Q: The target is a STAS/SEC14 domain-containing protein from Marinifilum, possibly a single domain of it: MSNIRYSYLKKEKQLVIACNAKKVDPEILVSEFKSMFENLKLDSPVDILIDIKDLNLIASIEDNKLYTNFFLKEKIHVNAKKIAVLADTPSQVVQTMLLFEGVKHLGIAIKVFNSEKTALDWINSKCQHKRKLQIHQVLSKLTHKKAS

The starting design is a 68-residue minibinder: GAQEFVEIVKRVLARIREQFPKEDQEAVGRVALATQTSILRAVLGTAKEAEFQKAKKEMEDELKKLLQ

The predicted pose of the binder on its target:
Amino acid sequence: MSNIRYSYLKKEKQLVIACNAKKVDPEILVSEFKSMFENLKLDSPVDILIDIKDLNLIASIEDNKLYTNFFLKEKIHVNAKKIAVLADTPSQVVQTMLLFEGVKHLGIAIKVFNSEKTALDWINSKCQHKRKLQIHQVLSKLTHKKAS
Amino acid sequence: GAQEFVEIVKRVLARIREQFPKEDQEAVGRVALATQTSILRAVLGTAKEAEFQKAKKEMEDELKKLLQ
């Protein structure tokens, strides 16, 4: 099984990602994100909602360098306008904020939230309730760990 | 230098105050301080101990401001 699952809502230009790994090798995780963008071949910038609540993440300088180098080398700012990160633990929050500090000069917006509702309000305050429900249902499906 | 790390802590703590309810801010803020202190130690090594201790103290003071 891969450590990430994702769904691209093309009409909405919304990418929804769930990180379903309890243990993570950061280099493997970055490799999977790289493969995701290669598979999607986005032709315009998108908004990203990513759920990292299941990720057993320890904030570290080495991992921060790895993630920021990934953003720079893969030019993530060309593909993403706003990245909303759903997080539960202090380490998840801090690592996300350190990532943003390292890449904010690229013009990309990254914010961390503990609520899906506030994350969606930040991404698009004019987003219709029906669209927010659609995104919620997509994320819920991505985060369910059902036997195949 | 070390001053850049202090400014990063200020911005991170300001975002914690902005984005989290007060009851969560101490836990998140203390992790931010510990993480940035570790990064600063790695960057400065032991050869710049005075610079490290000065910046560490400033970052601790910023956390105290958050928690007031």

How does it sit on the target?

A: Every structure and binding outcome here is predicted rather than measured. Binder helix 1 lays I8, R11, V12, R15 and I16 across target M97, F100 and E101. The binder's loop residue F20 meets target V93 and V112. On helix 2, V28, V31 and A32 cover target P90, V93 and V94, while T35 and I39 reach target A59 and I61. Each candidate is compared with the best design so far, the template.

Q: The first candidate pairs P21V with A32L. Loop residue P21 grazes target N114, and A32 rests on target V94. Do they hurt predicted binding?

A: No, they are predicted to help greatly, and both enter the template. V21 has no steady target contact, while L32 reaches target L98 as well as V94. Binder V12 gains target E101, and binder R15 loses target M97. Extra hydrophobic contact may help, but neither substitution can be credited alone.

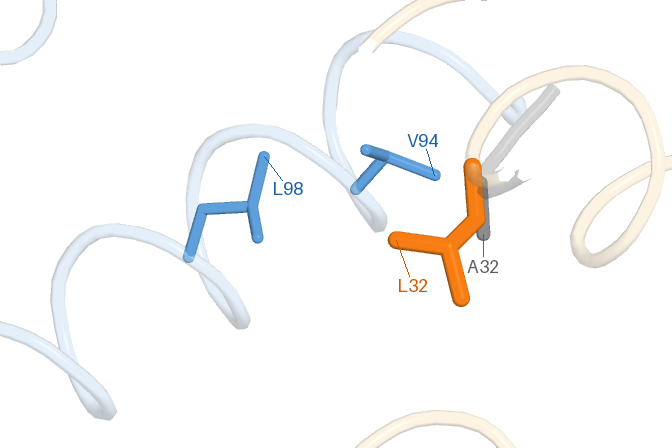
A32L beside target V94 and L98, with the old side chain gray, the new one orange and target residues blue. Only one of the repeated predictions is pictured each time, with dashes for its possible hydrogen bonds; the description keeps to bonds found in a majority of the models.

Q: V28, on helix 2, sits against target P90 and V93. Is the target expected to be bound less tightly after V28L?

A: Yes, far less tightly in the prediction, which yields no reliable pose. The space probably suits compact valine and cannot take a longer side chain.

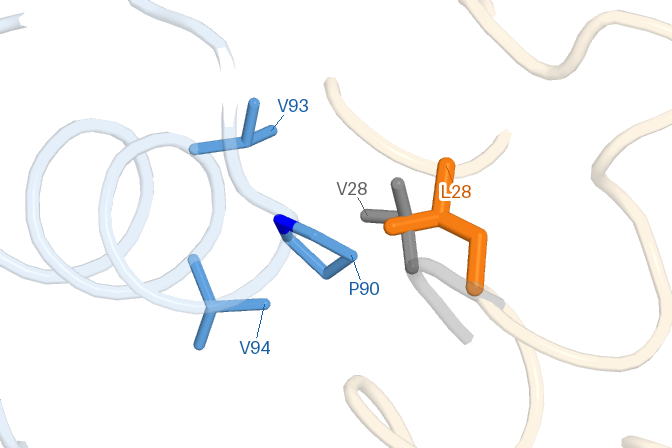
V28L laid onto the template's pose, with target P90, V93 and V94.

Q: In the template, I8 on helix 1 only brushes target L98 and E101. Does I8V outperform it in modelled binding?

A: No, they are predicted to perform alike, so I8 stays. V8 brushes the same residues, though binder R11 loses its packing against target E101. Such a peripheral side chain can apparently spare a carbon.

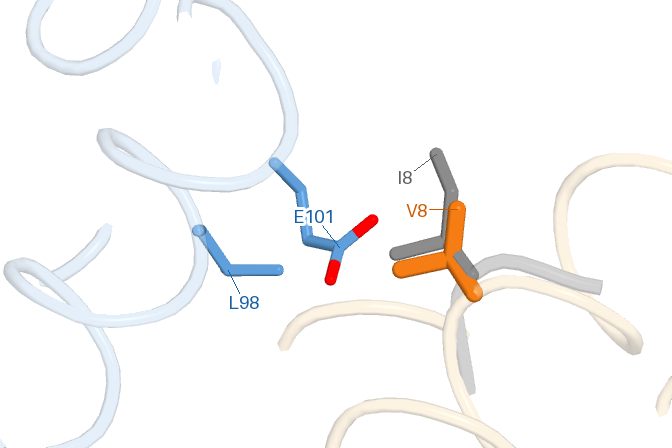
I8V with target L98 and E101.

Q: On helix 2, V28 contacts target P90 and V93, and Q36 skims target L98. Does combining V28E and Q36F hurt predicted binding?

A: Yes, predicted binding suffers badly, and the binder cannot be placed with confidence. Burying a charge against nonpolar residues is a plausible cause, but the effect of Q36F cannot be separated out.

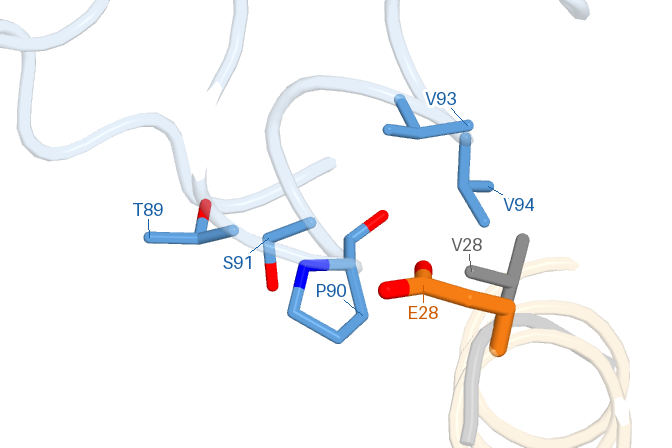
V28E laid onto the template's pose, with target T89, P90, S91, V93 and V94.

Q: R11 on helix 1 forms a salt bridge with target E101, near target K104, and V31 on helix 2 lies against target P90 and V94. Is the modelled hold looser after R11K with V31M?

A: Yes, it is predicted to be much looser, with no dependable pose. Methionine may crowd the valine's site, or lysine may serve less well than arginine. This pair cannot tell us which.

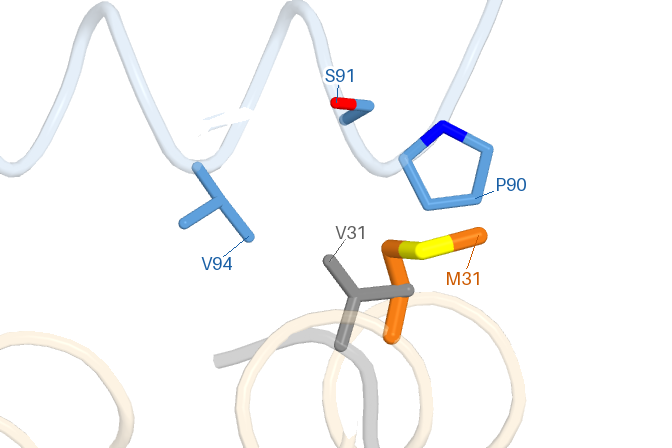
V31M with target P90, S91 and V94.

Q: T35, on helix 2, touches target A59. Does T35L beat the template in predicted binding?

A: No, it is predicted to fall far short. No trustworthy pose emerges, so it is only an inference that leucine is too bulky beside this target loop.

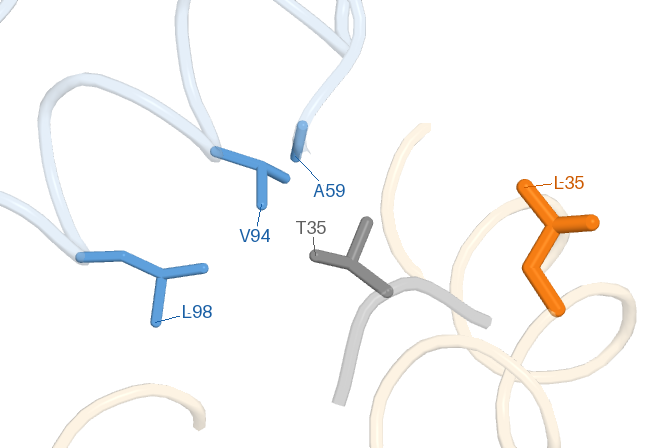
T35L laid onto the template's pose, with target A59, V94 and L98.

Q: Q19, on helix 1, leans on K111 in a target strand. Would Q19D be expected to harm binding?

A: No, it improves predicted binding and joins the template. D19 forms a salt bridge with target K111, so the gain probably comes from giving that positive charge a negative partner.

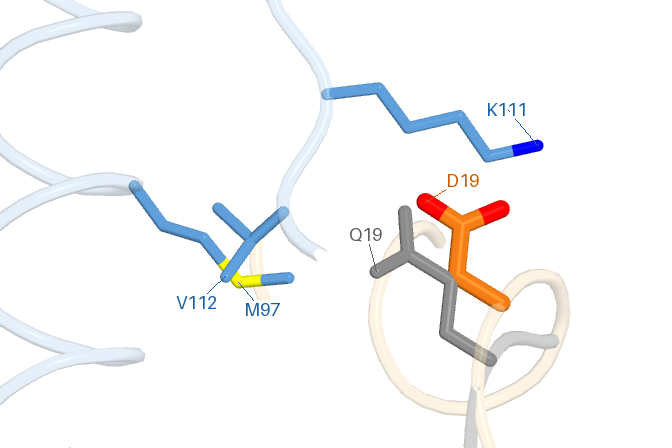
Q19D with target M97, K111 and V112.

Q: I39, on helix 2, contacts target I61. Does I39W loosen the predicted grip?

A: No, the computed grip is far tighter, and W39 is carried forward. It hydrogen-bonds to the backbone of target A59 and nestles against S60, I61, N64 and L98. Binder F5 also gains target I61, while binder D24 loses a hydrogen bond to target N114. The broad indole ring likely fills space that isoleucine leaves open, with its NH adding a polar anchor.

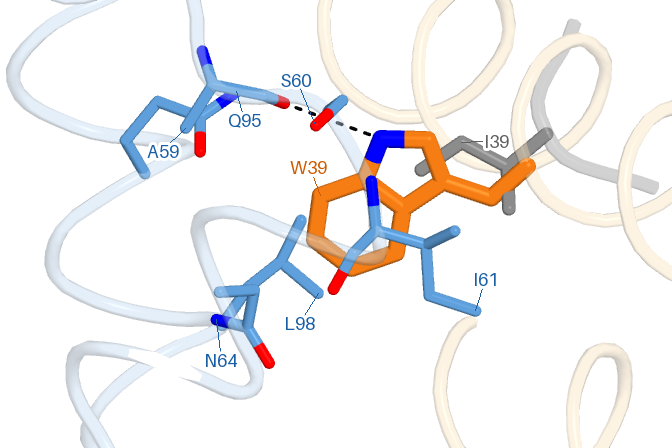
I39W with target A59, S60, I61, N64, Q95 and L98.

Q: Binder L32 touches target V94 and L98. Does going back with L32A outperform the template in the predictions?

A: No, predicted binding is about level, and L32 stays. A32 keeps only target V94, and binder V12 loses target E101. However, binder Q36 picks up target L98 and binder I8 picks up E101, which may compensate. Leucine seems dispensable in this template, whatever it contributes in the earlier pair.

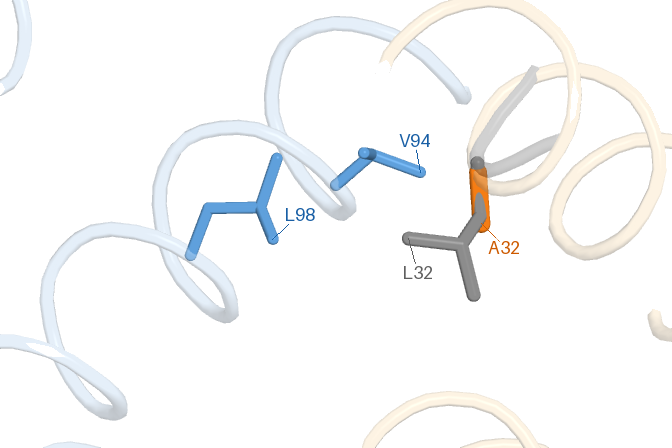
L32A with target V94 and L98.

Q: Q36, on helix 2, hardly reaches target L98. Does Q36M damage modelled binding?

A: No, it is predicted to be essentially neutral, and Q36 is kept. M36 does settle against target L98, but binder L32 and W39 already contact that residue, perhaps leaving little to gain.

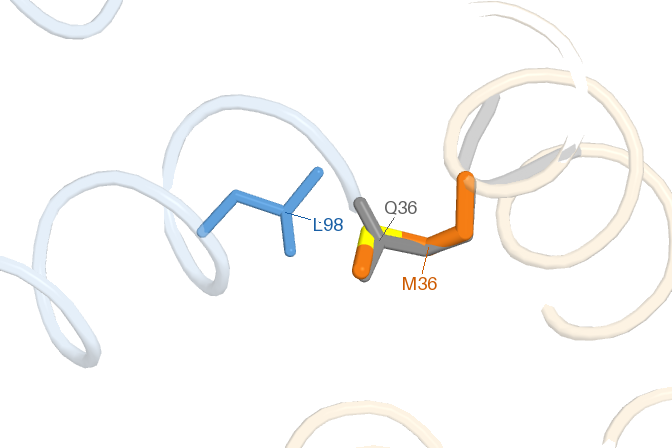
Q36M with target L98.

Q: Binder R11 pairs with target E101 and lies close to the like charge of target K104. Should we expect weaker binding after R11T?

A: No, predicted binding is about equally tight, and the template keeps R11. T11 still touches target E101. Losing the salt bridge may be offset by losing the repulsion from K104.

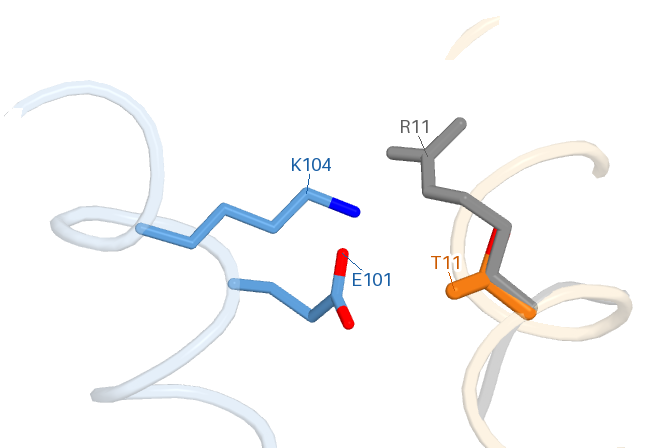
R11T with target E101 and K104.

Q: R15, on helix 1, lies against target F100. Is R15K predicted to bind better than the template?

A: No, it underperforms severely in the prediction, leaving no convincing pose. The charge is unchanged, so arginine's reach or its flat guanidinium group may be what suits the aromatic ring.

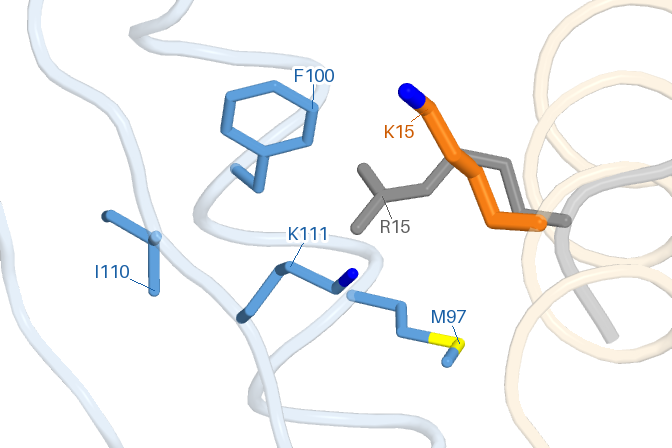
R15K with target M97, F100, I110 and K111.

Q: Binder D19 makes the salt bridge to target K111. Does D19Y hurt computed binding?

A: Yes, predicted binding suffers greatly, and the binder's placement becomes uncertain. Lost charge is probably only part of it, since designs with neutral glutamine here still dock. Tyrosine's bulk may also fit poorly against the strand.

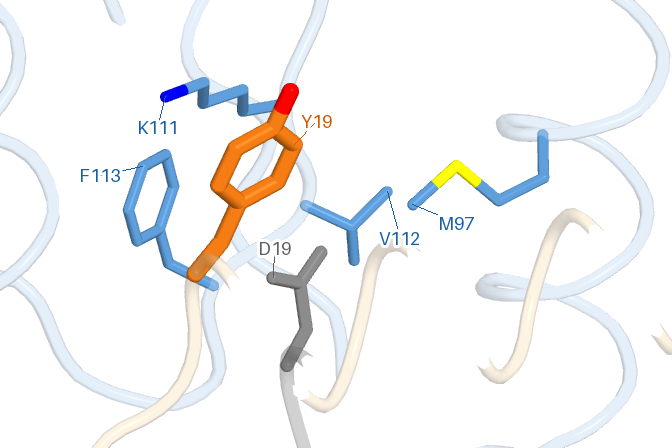
D19Y with target M97, K111, V112 and F113.

Q: A42, on helix 2, makes only glancing contact with target I61. Is the target held less tightly in the model after A42L?

A: Yes, the modelled hold is far weaker. L42 finds no stable target contact. Binder W39 loses its hydrogen bond to target A59 and its contact with N64, and binder L32 loses target L98. The larger residue seems to disturb the seating of the tryptophan one turn away.

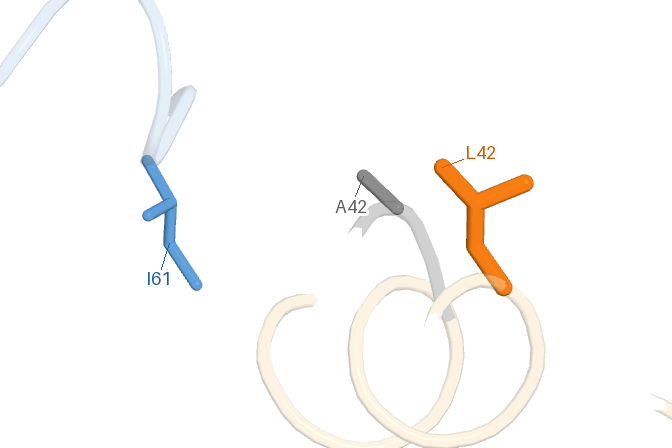
A42L with target I61.

Q: Binder V31 spans target P90 and V94. Does V31L improve on the template's predicted binding?

A: No, it is predicted to do far worse. L31 keeps target P90 but loses V94, suggesting that valine's short, branched shape lets the helices sit together more closely.

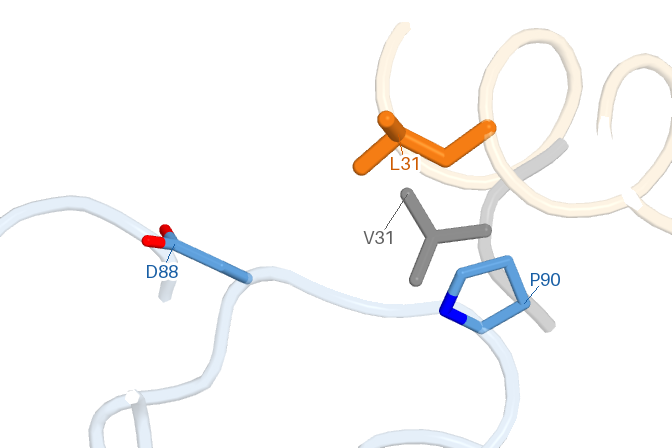
V31L with target D88 and P90, the old binder laid onto the new pose.

Q: Binder W39 hydrogen-bonds to target A59 and contacts S60, I61, N64 and L98. Does W39S cost any predicted binding?

A: Yes, the predicted loss is large. S39 retains only target I61, and a contact gained between binder T35 and target A59 does not make up for it. With isoleucine also far behind, tryptophan's size and hydrogen bond probably matter.

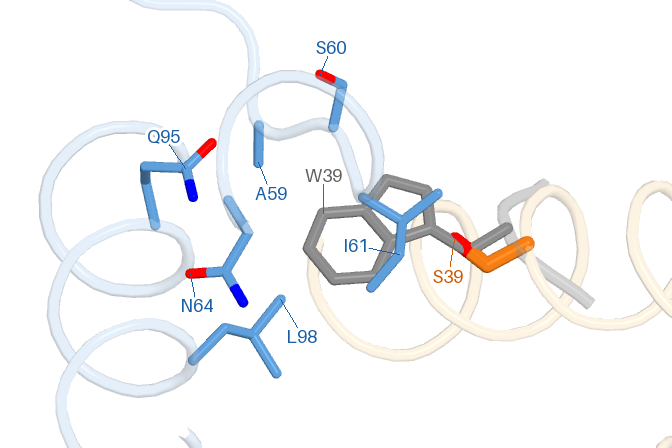
W39S with target A59, S60, I61, N64, Q95 and L98.

Q: Which candidate is best overall?

A: The one carrying Q19D, P21V, A32L and I39W. Its interface is confidently modelled, and it is predicted to bind far better than the starting design.

Its sequence is: GAQEFVEIVKRVLARIREDFVKEDQEAVGRVLLATQTSWLRAVLGTAKEAEFQKAKKEMEDELKKLLQ

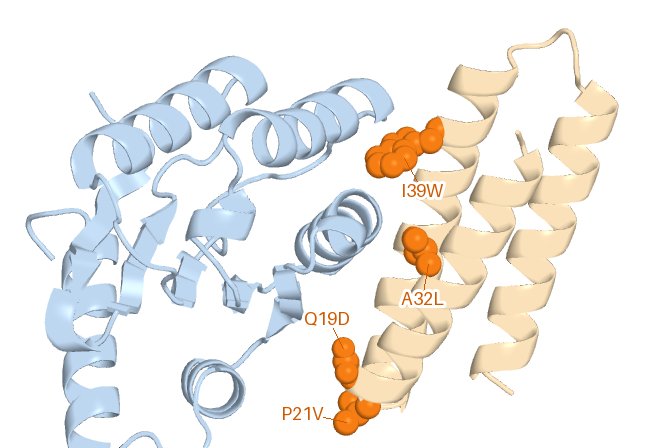
The whole final complex, with the target pale blue, the binder pale orange and side chains that differ from the start as orange spheres.

Q: What does this target want from a binder?

A: The predictions favor a hydrophobic face over target P90, V93, V94, M97 and L98, supplied by binder V12, I16, F20, V28, V31 and L32. Around it, they favor tryptophan at binder position 39 beside target A59 and I61, aspartate at 19 opposite target K111, and arginine at 15 against target F100. Binder positions 8, 11, 32 and 36 each tolerate the single substitution tried, so an added contact or salt bridge does not always bring a gain.

They also favor keeping binder V28, V31, T35 and A42 compact, since leucine at any of them sharply weakens predicted binding. The other things they disfavor are lysine at 15, tyrosine at 19 and a smaller side chain at 39.